Substitutions in a minibinder against HutD

The target was HutD from Pseudomonadota: MSAAPQRFDLREIAPQPWKNGAGVTREIAFGGASAGDFDWRLSVAEVARDAPFSAFPGIDRCIVLLRGAGMRLRSPDGTLDHALTVPLDPFRFSGDVALDATLVDGPCRDFNVMTRRGAWRAEVSVQRGQGLLSPADVTMVMCVDGNWTVDGVTLEPMQGLLLAIPPAAGWGEGASLLAVRLLEDRSP

The starting design was a 63-residue minibinder: MDFDFDLADTEGMSPEERKELKKELRKLIREMYEEGKGVFDPEYQKLYHLLYLLEADDYDYYN

Modelled complex:
Amino acid sequence: MSAAPQRFDLREIAPQPWKNGAGVTREIAFGGASAGDFDWRLSVAEVARDAPFSAFPGIDRCIVLLRGAGMRLRSPDGTLDHALTVPLDPFRFSGDVALDATLVDGPCRDFNVMTRRGAWRAEVSVQRGQGLLSPADVTMVMCVDGNWTVDGVTLEPMQGLLLAIPPAAGWGEGASLLAVRLLEDRSP
Amino acid sequence: MDFDFDLADTEGMSPEERKELKKELRKLIREMYEEGKGVFDPEYQKLYHLLYLLEADDYDYYN
Repeated sequence: MSAAPQRFDLREIAPQPWKNGAGVTREIAFGGASAGDFDWRLSVAEVARDAPFSAFPGIDRCIVLLRGAGMRLRSPDGTLDHALTVPLDPFRFSGDVALDATLVDGPCRDFNVMTRRGAWRAEVSVQRGQGLLSPADVTMVMCVDGNWTVDGVTLEPMQGLLLAIPPAAGWGEGASLLAVRLLEDRSP
Repeated sequence: MDFDFDLADTEGMSPEERKELKKELRKLIREMYEEGKGVFDPEYQKLYHLLYLLEADDYDYYN
């Protein structure tokens, strides 16, 4: 017994401005509640100026550059120092420590996955041809460029699906599909 | 509780009223999750989106 696929379109999701005015966030979806708050979160941010990235203690993160020249992410003690400048190249990091983001050249768009350590985990990949995704408790796919047909649904850039059963991967010439496999840790 | 809230409903709330609403939303979300509901239930998503809107208003949430 499985739920029907849930379609989303980032253009239809209201942006939430950050208090500092440096960007906005569009929330795609939340899940879980094992610790009185979300166990996973999917979102897209538009970053217009240099800004701090908030800490989310106990959360593992993955960030993907979708558009723009990118940004440099640094922790205060220097142990994390990463150039997020290659589109569609996921970068995993701990949410335990806040970061400073410095834009390389102008505004950027990035995709974010957050999972509560010990409760859920995420596997992020980019599909550029045909393929199958391994099973997951929740699967997200989002068209980044080109057009993709996924299980009979045509996705334009910024459109995606949330799925209980992973799709057969579609195909789109010169196109990219971002995929996230969310996996619940069932430790009886 | 009637979950027909929107952003305008929250603008007139005191800090205490907002805190109590967030507490109630967390309780309801957890109850739904324990019943096996999740991301594919429209009510579950509605409650989370309202909770997060309230959280963003009270805290500096950056990317």

The structures and binding effects here are model predictions, and experiments might show otherwise.

The first variant, Tyr52→Phe with Leu53→Glu, seemed to hurt predicted binding. In the binder's second helix, Phe52 kept the tyrosine's contact with target Phe30 and added Glu27, while position 53 only grazed target Gln16 before and after. Elsewhere, binder Arg26 lost its salt bridge to target Asp37. A new carboxylate may have been unwelcome near an acidic target residue, but the two substitutions were not separated. The starting design remained the template, the best design so far and the basis for the next variant.

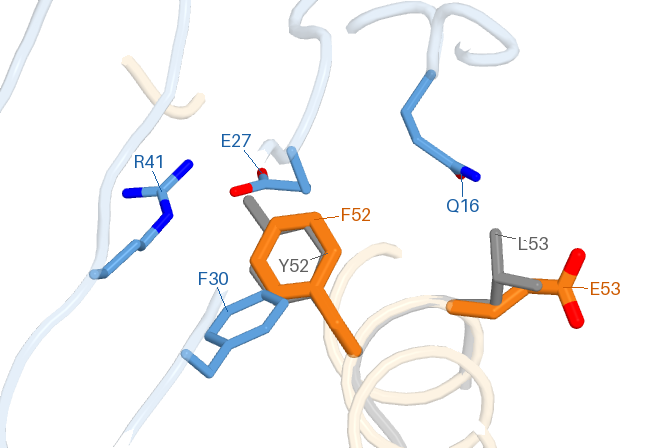
Tyr52→Phe and Leu53→Glu, with old side chains in gray, new ones in orange, and target Gln16, Glu27, Phe30 and Arg41 in blue. Here and below, any dashes link polar atoms that lie close in one sampled model; only those that persist from model to model count as bonds in the text.

When Arg26→Thr and Phe40→Arg were put into the binder, predicted affinity fell sharply. The variant could not be placed reliably on the target. In the template, Arg26 in the first helix paired with target Asp37, and the loop residue Phe40 lay against target Ala3, Val138, Leu162, Leu163 and Ala164. A charge on that hydrophobic patch was plausibly costly, although the loss of Arg26 may also have mattered.

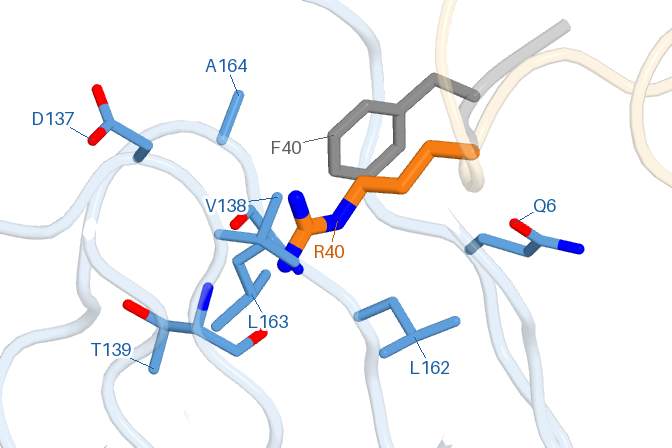
Phe40→Arg, laid onto the template's pose, beside target Val138, Leu162, Leu163 and Ala164.

The variant with Tyr52→Phe and Tyr62→Asn was predicted to bind the target better. Phe52 reached beyond target Phe30 to Glu27, Phe38 and Arg41. In the binder's C-terminal tail, Tyr62 had rested on target Asn20, Pro52 and Phe53, whereas Asn62 lay against Trp18 and formed backbone hydrogen bonds with Ser54. The smaller residue may have let the tail settle closer. Since Phe52 and the loss of the Arg26 salt bridge were shared with the first variant, the partner substitutions probably explained the different outcomes. This became the template.

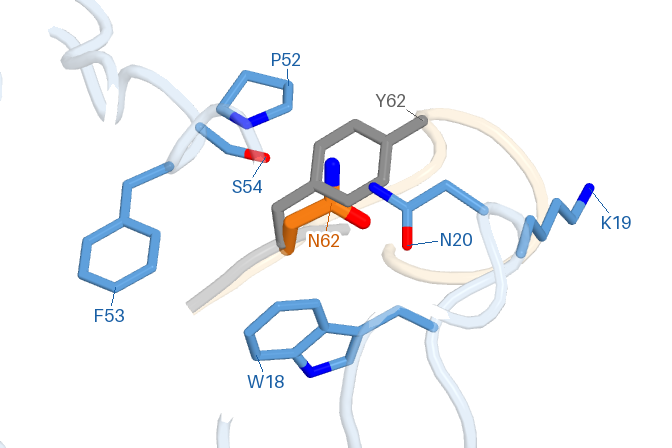
Tyr62→Asn among target Trp18, Asn20, Pro52, Phe53 and Ser54.

In a word, the prediction for Val39→Ala with Asp60→Gly was better. Both loop substitutions trimmed contacts: Ala39 kept target Trp40 but gave up Val138 and a backbone hydrogen bond to Gln6, and Gly60 only brushed target Lys19, on which the aspartate had rested. Binder Asn63, however, gained a main-chain hydrogen bond with target Ser54, so glycine's flexibility may have helped seat the tail. Both substitutions were carried forward.

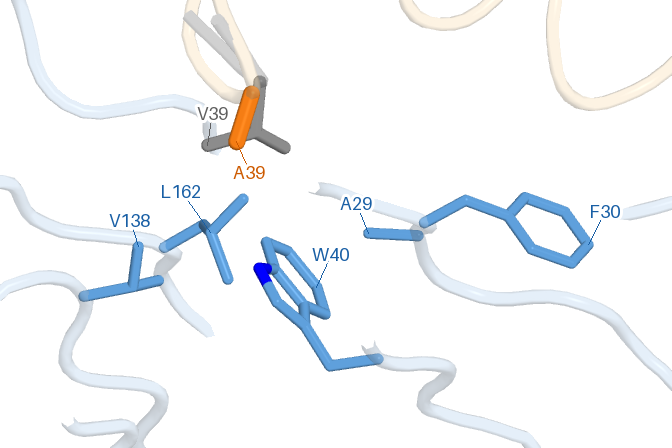
Val39→Ala near target Trp40, Val138 and Leu162.

Following Phe40→Leu and Asp57→Pro, the modelled complex was less stable. Leu40 retained most of the hydrophobic patch but no longer reached target Val138. Pro57, at the end of the second helix, lost the aspartate's salt bridge and backbone hydrogen bond to target Lys19, and binder Asn62 replaced Asn63 in main-chain pairing with target Ser54. Poorer coverage of the patch or proline's restricted backbone could have been responsible. Neither was kept.

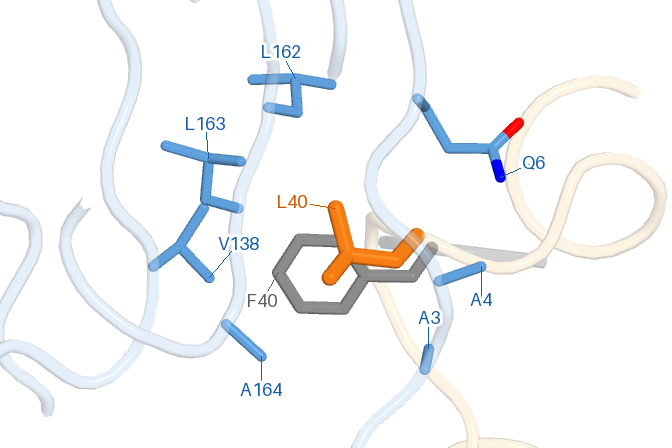
Phe40→Leu against target Ala3, Gln6, Val138, Leu162, Leu163 and Ala164.

In the Asp41→Gln, Glu55→Lys mutant, predicted binding was greatly diminished. Binder loop position 41 went from having no stable contact to skimming target Gln6. On the second helix, Lys55 turned a like-charge approach to target Asp37 into a salt bridge. That looked favorable, so the contacts did not explain the result. The template stayed as it was.

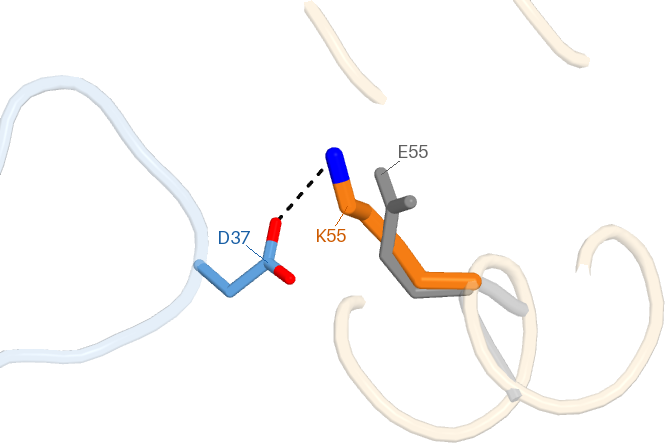
Glu55→Lys beside target Asp37.

The Pro42→His and Asn63→Lys substitutions seemed to hurt badly in the model. Position 42 lost only a glancing contact with target Gln6. The terminal Asn63, by contrast, had nestled against target Trp18, Ala45 and Phe53, hydrogen bonding to Asp110 and Asn112 and, through its backbone, to Ser54 and Arg61. Lys63 exchanged all this for a backbone hydrogen bond to target Arg41. Losing that network was the likelier cause, though removing the proline could also have altered the start of the second helix.

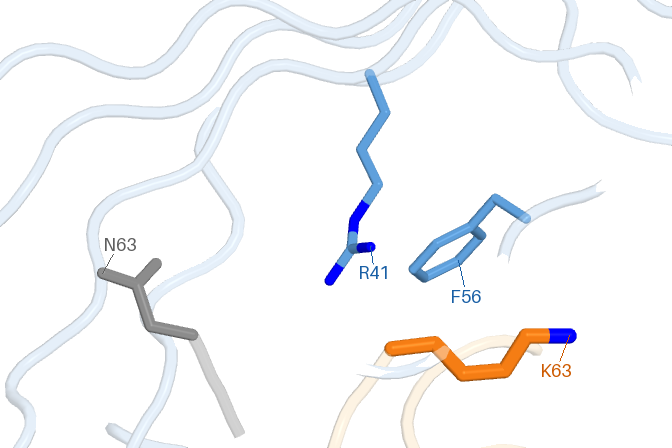
Asn63→Lys near target Arg41 and Phe56, with the old binder laid onto the new pose.

With Tyr33→Val and Asn62→Glu in the binder, computed affinity held about level. Val33, in the first helix, lost the tyrosine's hydrogen bond to target Glu184 and most of its packing on Gly32 and Ala33. Glu62 still lay on target Trp18 and hydrogen bonded to Ser54 through both backbone and side chain. Unless opposing effects cancelled, the ring at 33 was dispensable and another polar residue could serve at 62. The template was retained.

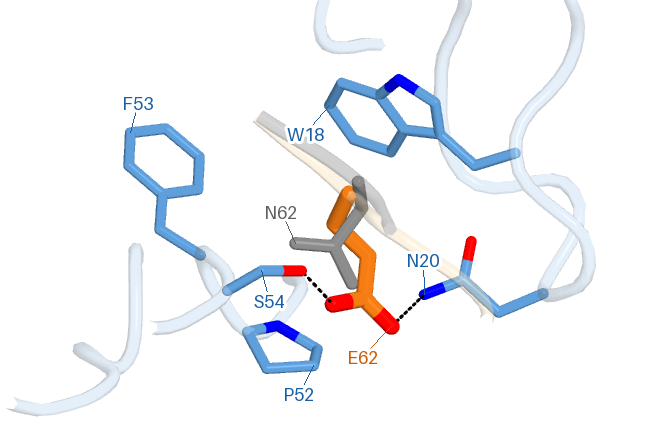
Asn62→Glu among target Trp18, Pro52, Phe53 and Ser54.

As for the variant with Tyr33→Leu and Phe52→Val, it was predicted to bind far worse. Leu33 still covered target Gly32 and Ala33, without the bond to Glu184. Val52 touched only target Phe30, having lost Glu27, Phe38 and Arg41. Because the preceding variant had tolerated losing Tyr33, position 52 was the stronger suspect: valine is too short to span that surface and is also a poor helix former.

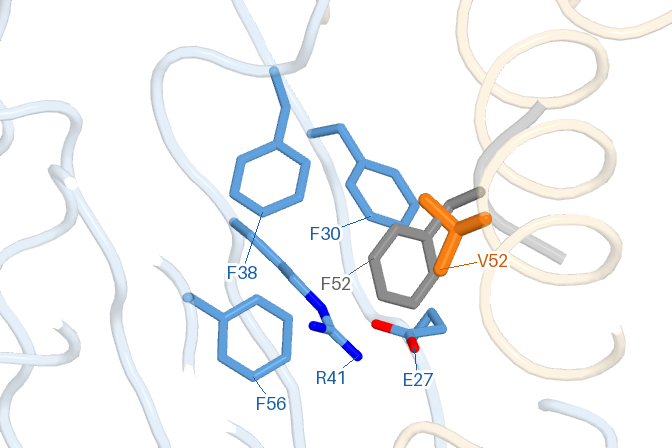
Phe52→Val facing target Glu27, Phe30, Phe38, Arg41 and Phe56.

Summed up briefly, the prediction for Ala39→Val with Asn62→Tyr was much worse. Both restored starting residues. Val39 regained target Gln6 and Val138, while Tyr62 lay on target Trp18, Asn20 and Pro52 but lacked the asparagine's side-chain hydrogen bonds to Pro52 and Ser54. Those bonds may have been worth more than the added bulk, although the cost could not be assigned to either reversion alone.

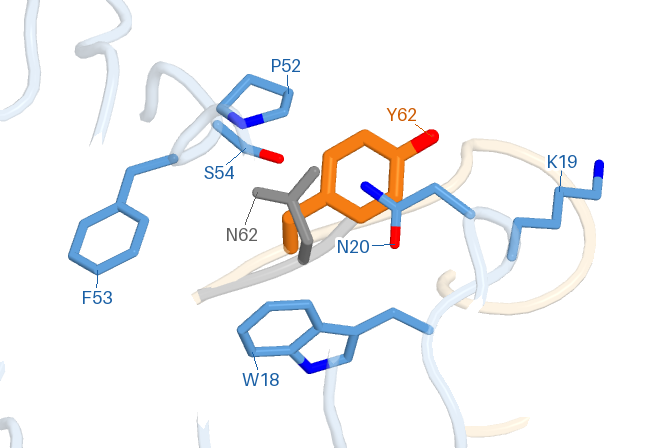
Asn62→Tyr beside target Trp18, Asn20, Pro52 and Ser54.

Following Asp41→Asn and Asp57→Gln, the complex was predicted to be more stable. Binder position 41 made no lasting contact in either form, and Gln57 merely grazed target Lys19, giving up the salt bridge and backbone hydrogen bond. The contacts did not account for the gain. One possibility was that removing negative charge from an acidic binder eased longer-range repulsion. This variant became the template.

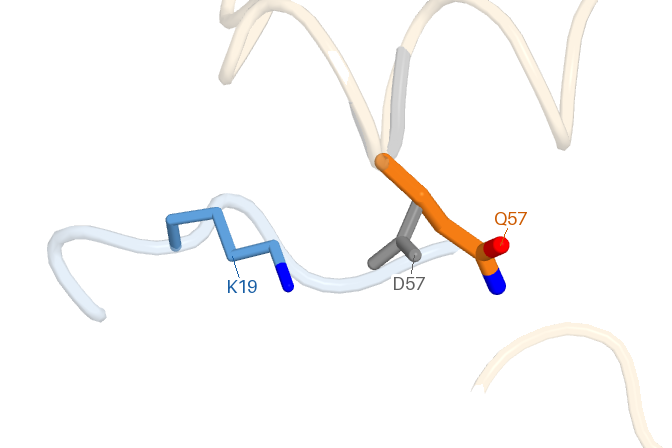
Asp57→Gln beside target Lys19.

For the Phe52→Arg, Asn62→Phe mutant, modelled binding was severely diminished. Arg52 kept target Phe30 and Phe38 but lost Glu27 and Phe56, and brought its positive charge close to target Arg41. Phe62 left the target's Trp18, Pro52, Phe53 and Ser54 for Arg41, and binder Tyr61 lost a hydrogen bond to target Asp37. Charge repulsion and a displaced tail could both have contributed.

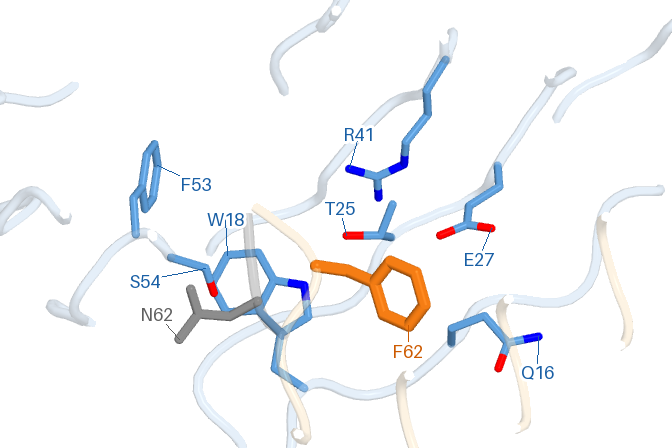
Asn62→Phe with target Trp18, Glu27, Arg41, Phe53 and Ser54.

The Gln57→Arg and Asn62→Leu pair appeared to hurt computed binding. Position 57 remained only just in reach of target Lys19. Leu62 abandoned the asparagine's site, lying on target Phe56 with its backbone bonded to Arg41. The resemblance to Phe62 suggested that a side chain unable to hydrogen bond held this part of the tail poorly. The template was unchanged.

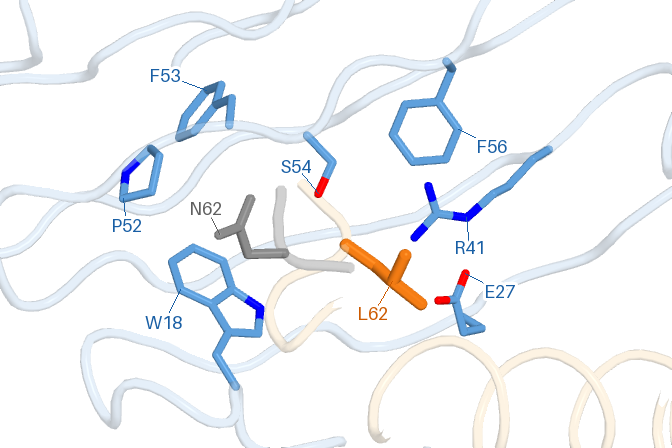
Asn62→Leu with target Trp18, Arg41, Pro52, Ser54 and Phe56.

When Gln45→Tyr and His49→Glu went into the binder, predicted affinity dropped steeply, and no trustworthy binding arrangement emerged. In the template, these second-helix residues gripped a target strand, Gln45 hydrogen bonding to the backbone of Phe30 and His49 to that of Glu27. Tyrosine may have been too bulky, and glutamate, which cannot ordinarily donate a hydrogen bond, would have put a like charge near target Glu27.

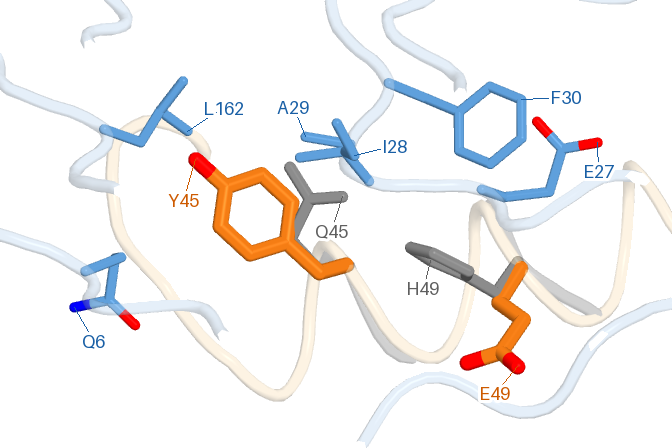
Gln45→Tyr and His49→Glu, laid onto the template's pose, along target Glu27, Ile28, Ala29 and Phe30.

The variant carrying Tyr48→Arg and Gly60→Asp bound worse in the model. Tyr48, on the second helix, had lain against target Phe30, Gly31 and Phe38. Of these, Arg48 kept only Phe30, though it hydrogen bonded to the target backbone at Gly32 and Ser34. Asp60 added a backbone hydrogen bond to target Ser54. The new bonds apparently did not repay the loss of aromatic packing, of glycine's flexibility, or of both.

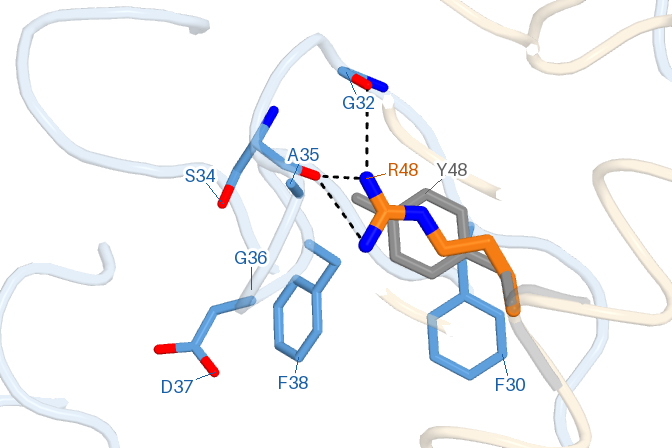
Tyr48→Arg against target Phe30, Gly32, Ser34 and Phe38.

The one-word verdict on predicted binding for Leu51→Lys with Asn63→Lys was worse. Helix position 51, previously at the fringe of the interface, gained a salt bridge to target Asp37. This time Lys63 stayed in the pocket formed by target Trp18, Ala45 and Phe53 and paired with Asp110, but it sat near the like charge of Arg61 and lost the backbone bonds to Ser54 and Arg61. A pocket bearing both charges may have been better suited to a neutral amide.

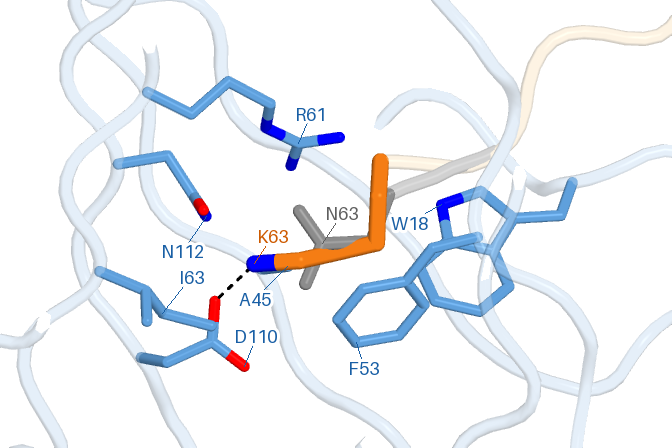
Asn63→Lys among target Trp18, Phe53, Arg61, Asp110 and Asn112.

Following His49→Met and Asn63→Met, the computed complex was less stable. Met49 lay on target Glu27 and Phe30 without the histidine's hydrogen bond. Met63 occupied the terminal pocket but only pressed against target Asp110 and Asn112, where asparagine had hydrogen bonded. Both substitutions traded polar bonds for packing, which probably left target polar groups unsatisfied. Neither was adopted.

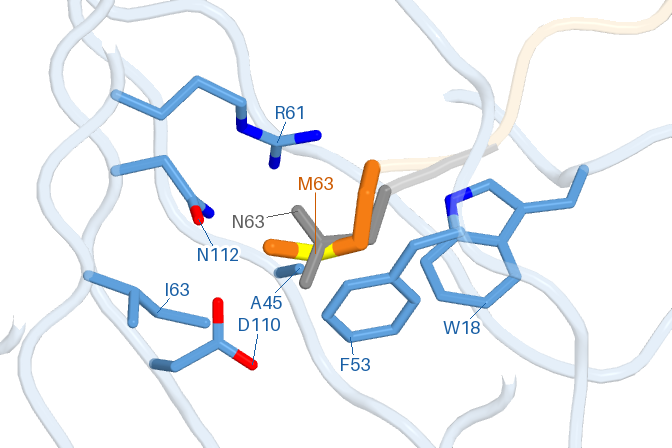
Asn63→Met among target Trp18, Ala45, Phe53, Asp110 and Asn112.

The best design overall carried Val39→Ala, Asp41→Asn, Tyr52→Phe, Asp57→Gln, Asp60→Gly and Tyr62→Asn. It was predicted to bind far better than the start, with a confidently modelled interface.

Its sequence was: MDFDFDLADTEGMSPEERKELKKELRKLIREMYEEGKGAFNPEYQKLYHLLFLLEAQDYGYNN

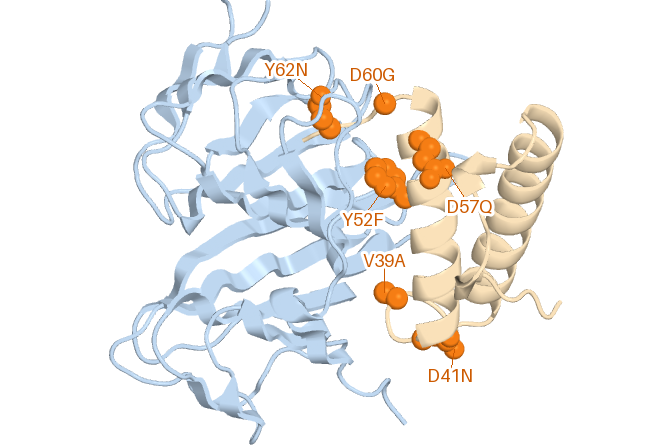
The final complex, with the target in pale blue, the binder in pale orange and the side chains that differ from the start as orange spheres.

Because substitutions came in pairs, preferences at single positions remained inferences. The predictions favored a phenylalanine at binder position 40 on the hydrophobic patch around target Val138 and Leu162, and aromatic residues at 48 and 52 over target Phe30 and Phe38. Alongside these, they favored the hydrogen-bonding Gln45 and His49 against the target's strand backbone. In the tail, they favored a polar residue at 62 able to bond with target Ser54, either asparagine or apparently glutamate, and asparagine at 63 to meet target Asp110 and Asn112. Small residues at binder positions 39 and 60 and neutral amides at 41 and 57 accompanied gains, while 33 appeared tolerant.

The predictions disfavored variants with arginine in place of the binder's aromatics at 40, 48 or 52, smaller aliphatic residues at 40 or 52, aromatic or hydrophobic residues at 62, and lysine or methionine at 63. Added salt bridges were a poor guide to predicted binding, which tracked better with broad aromatic packing and a tail held by well-matched hydrogen bonds.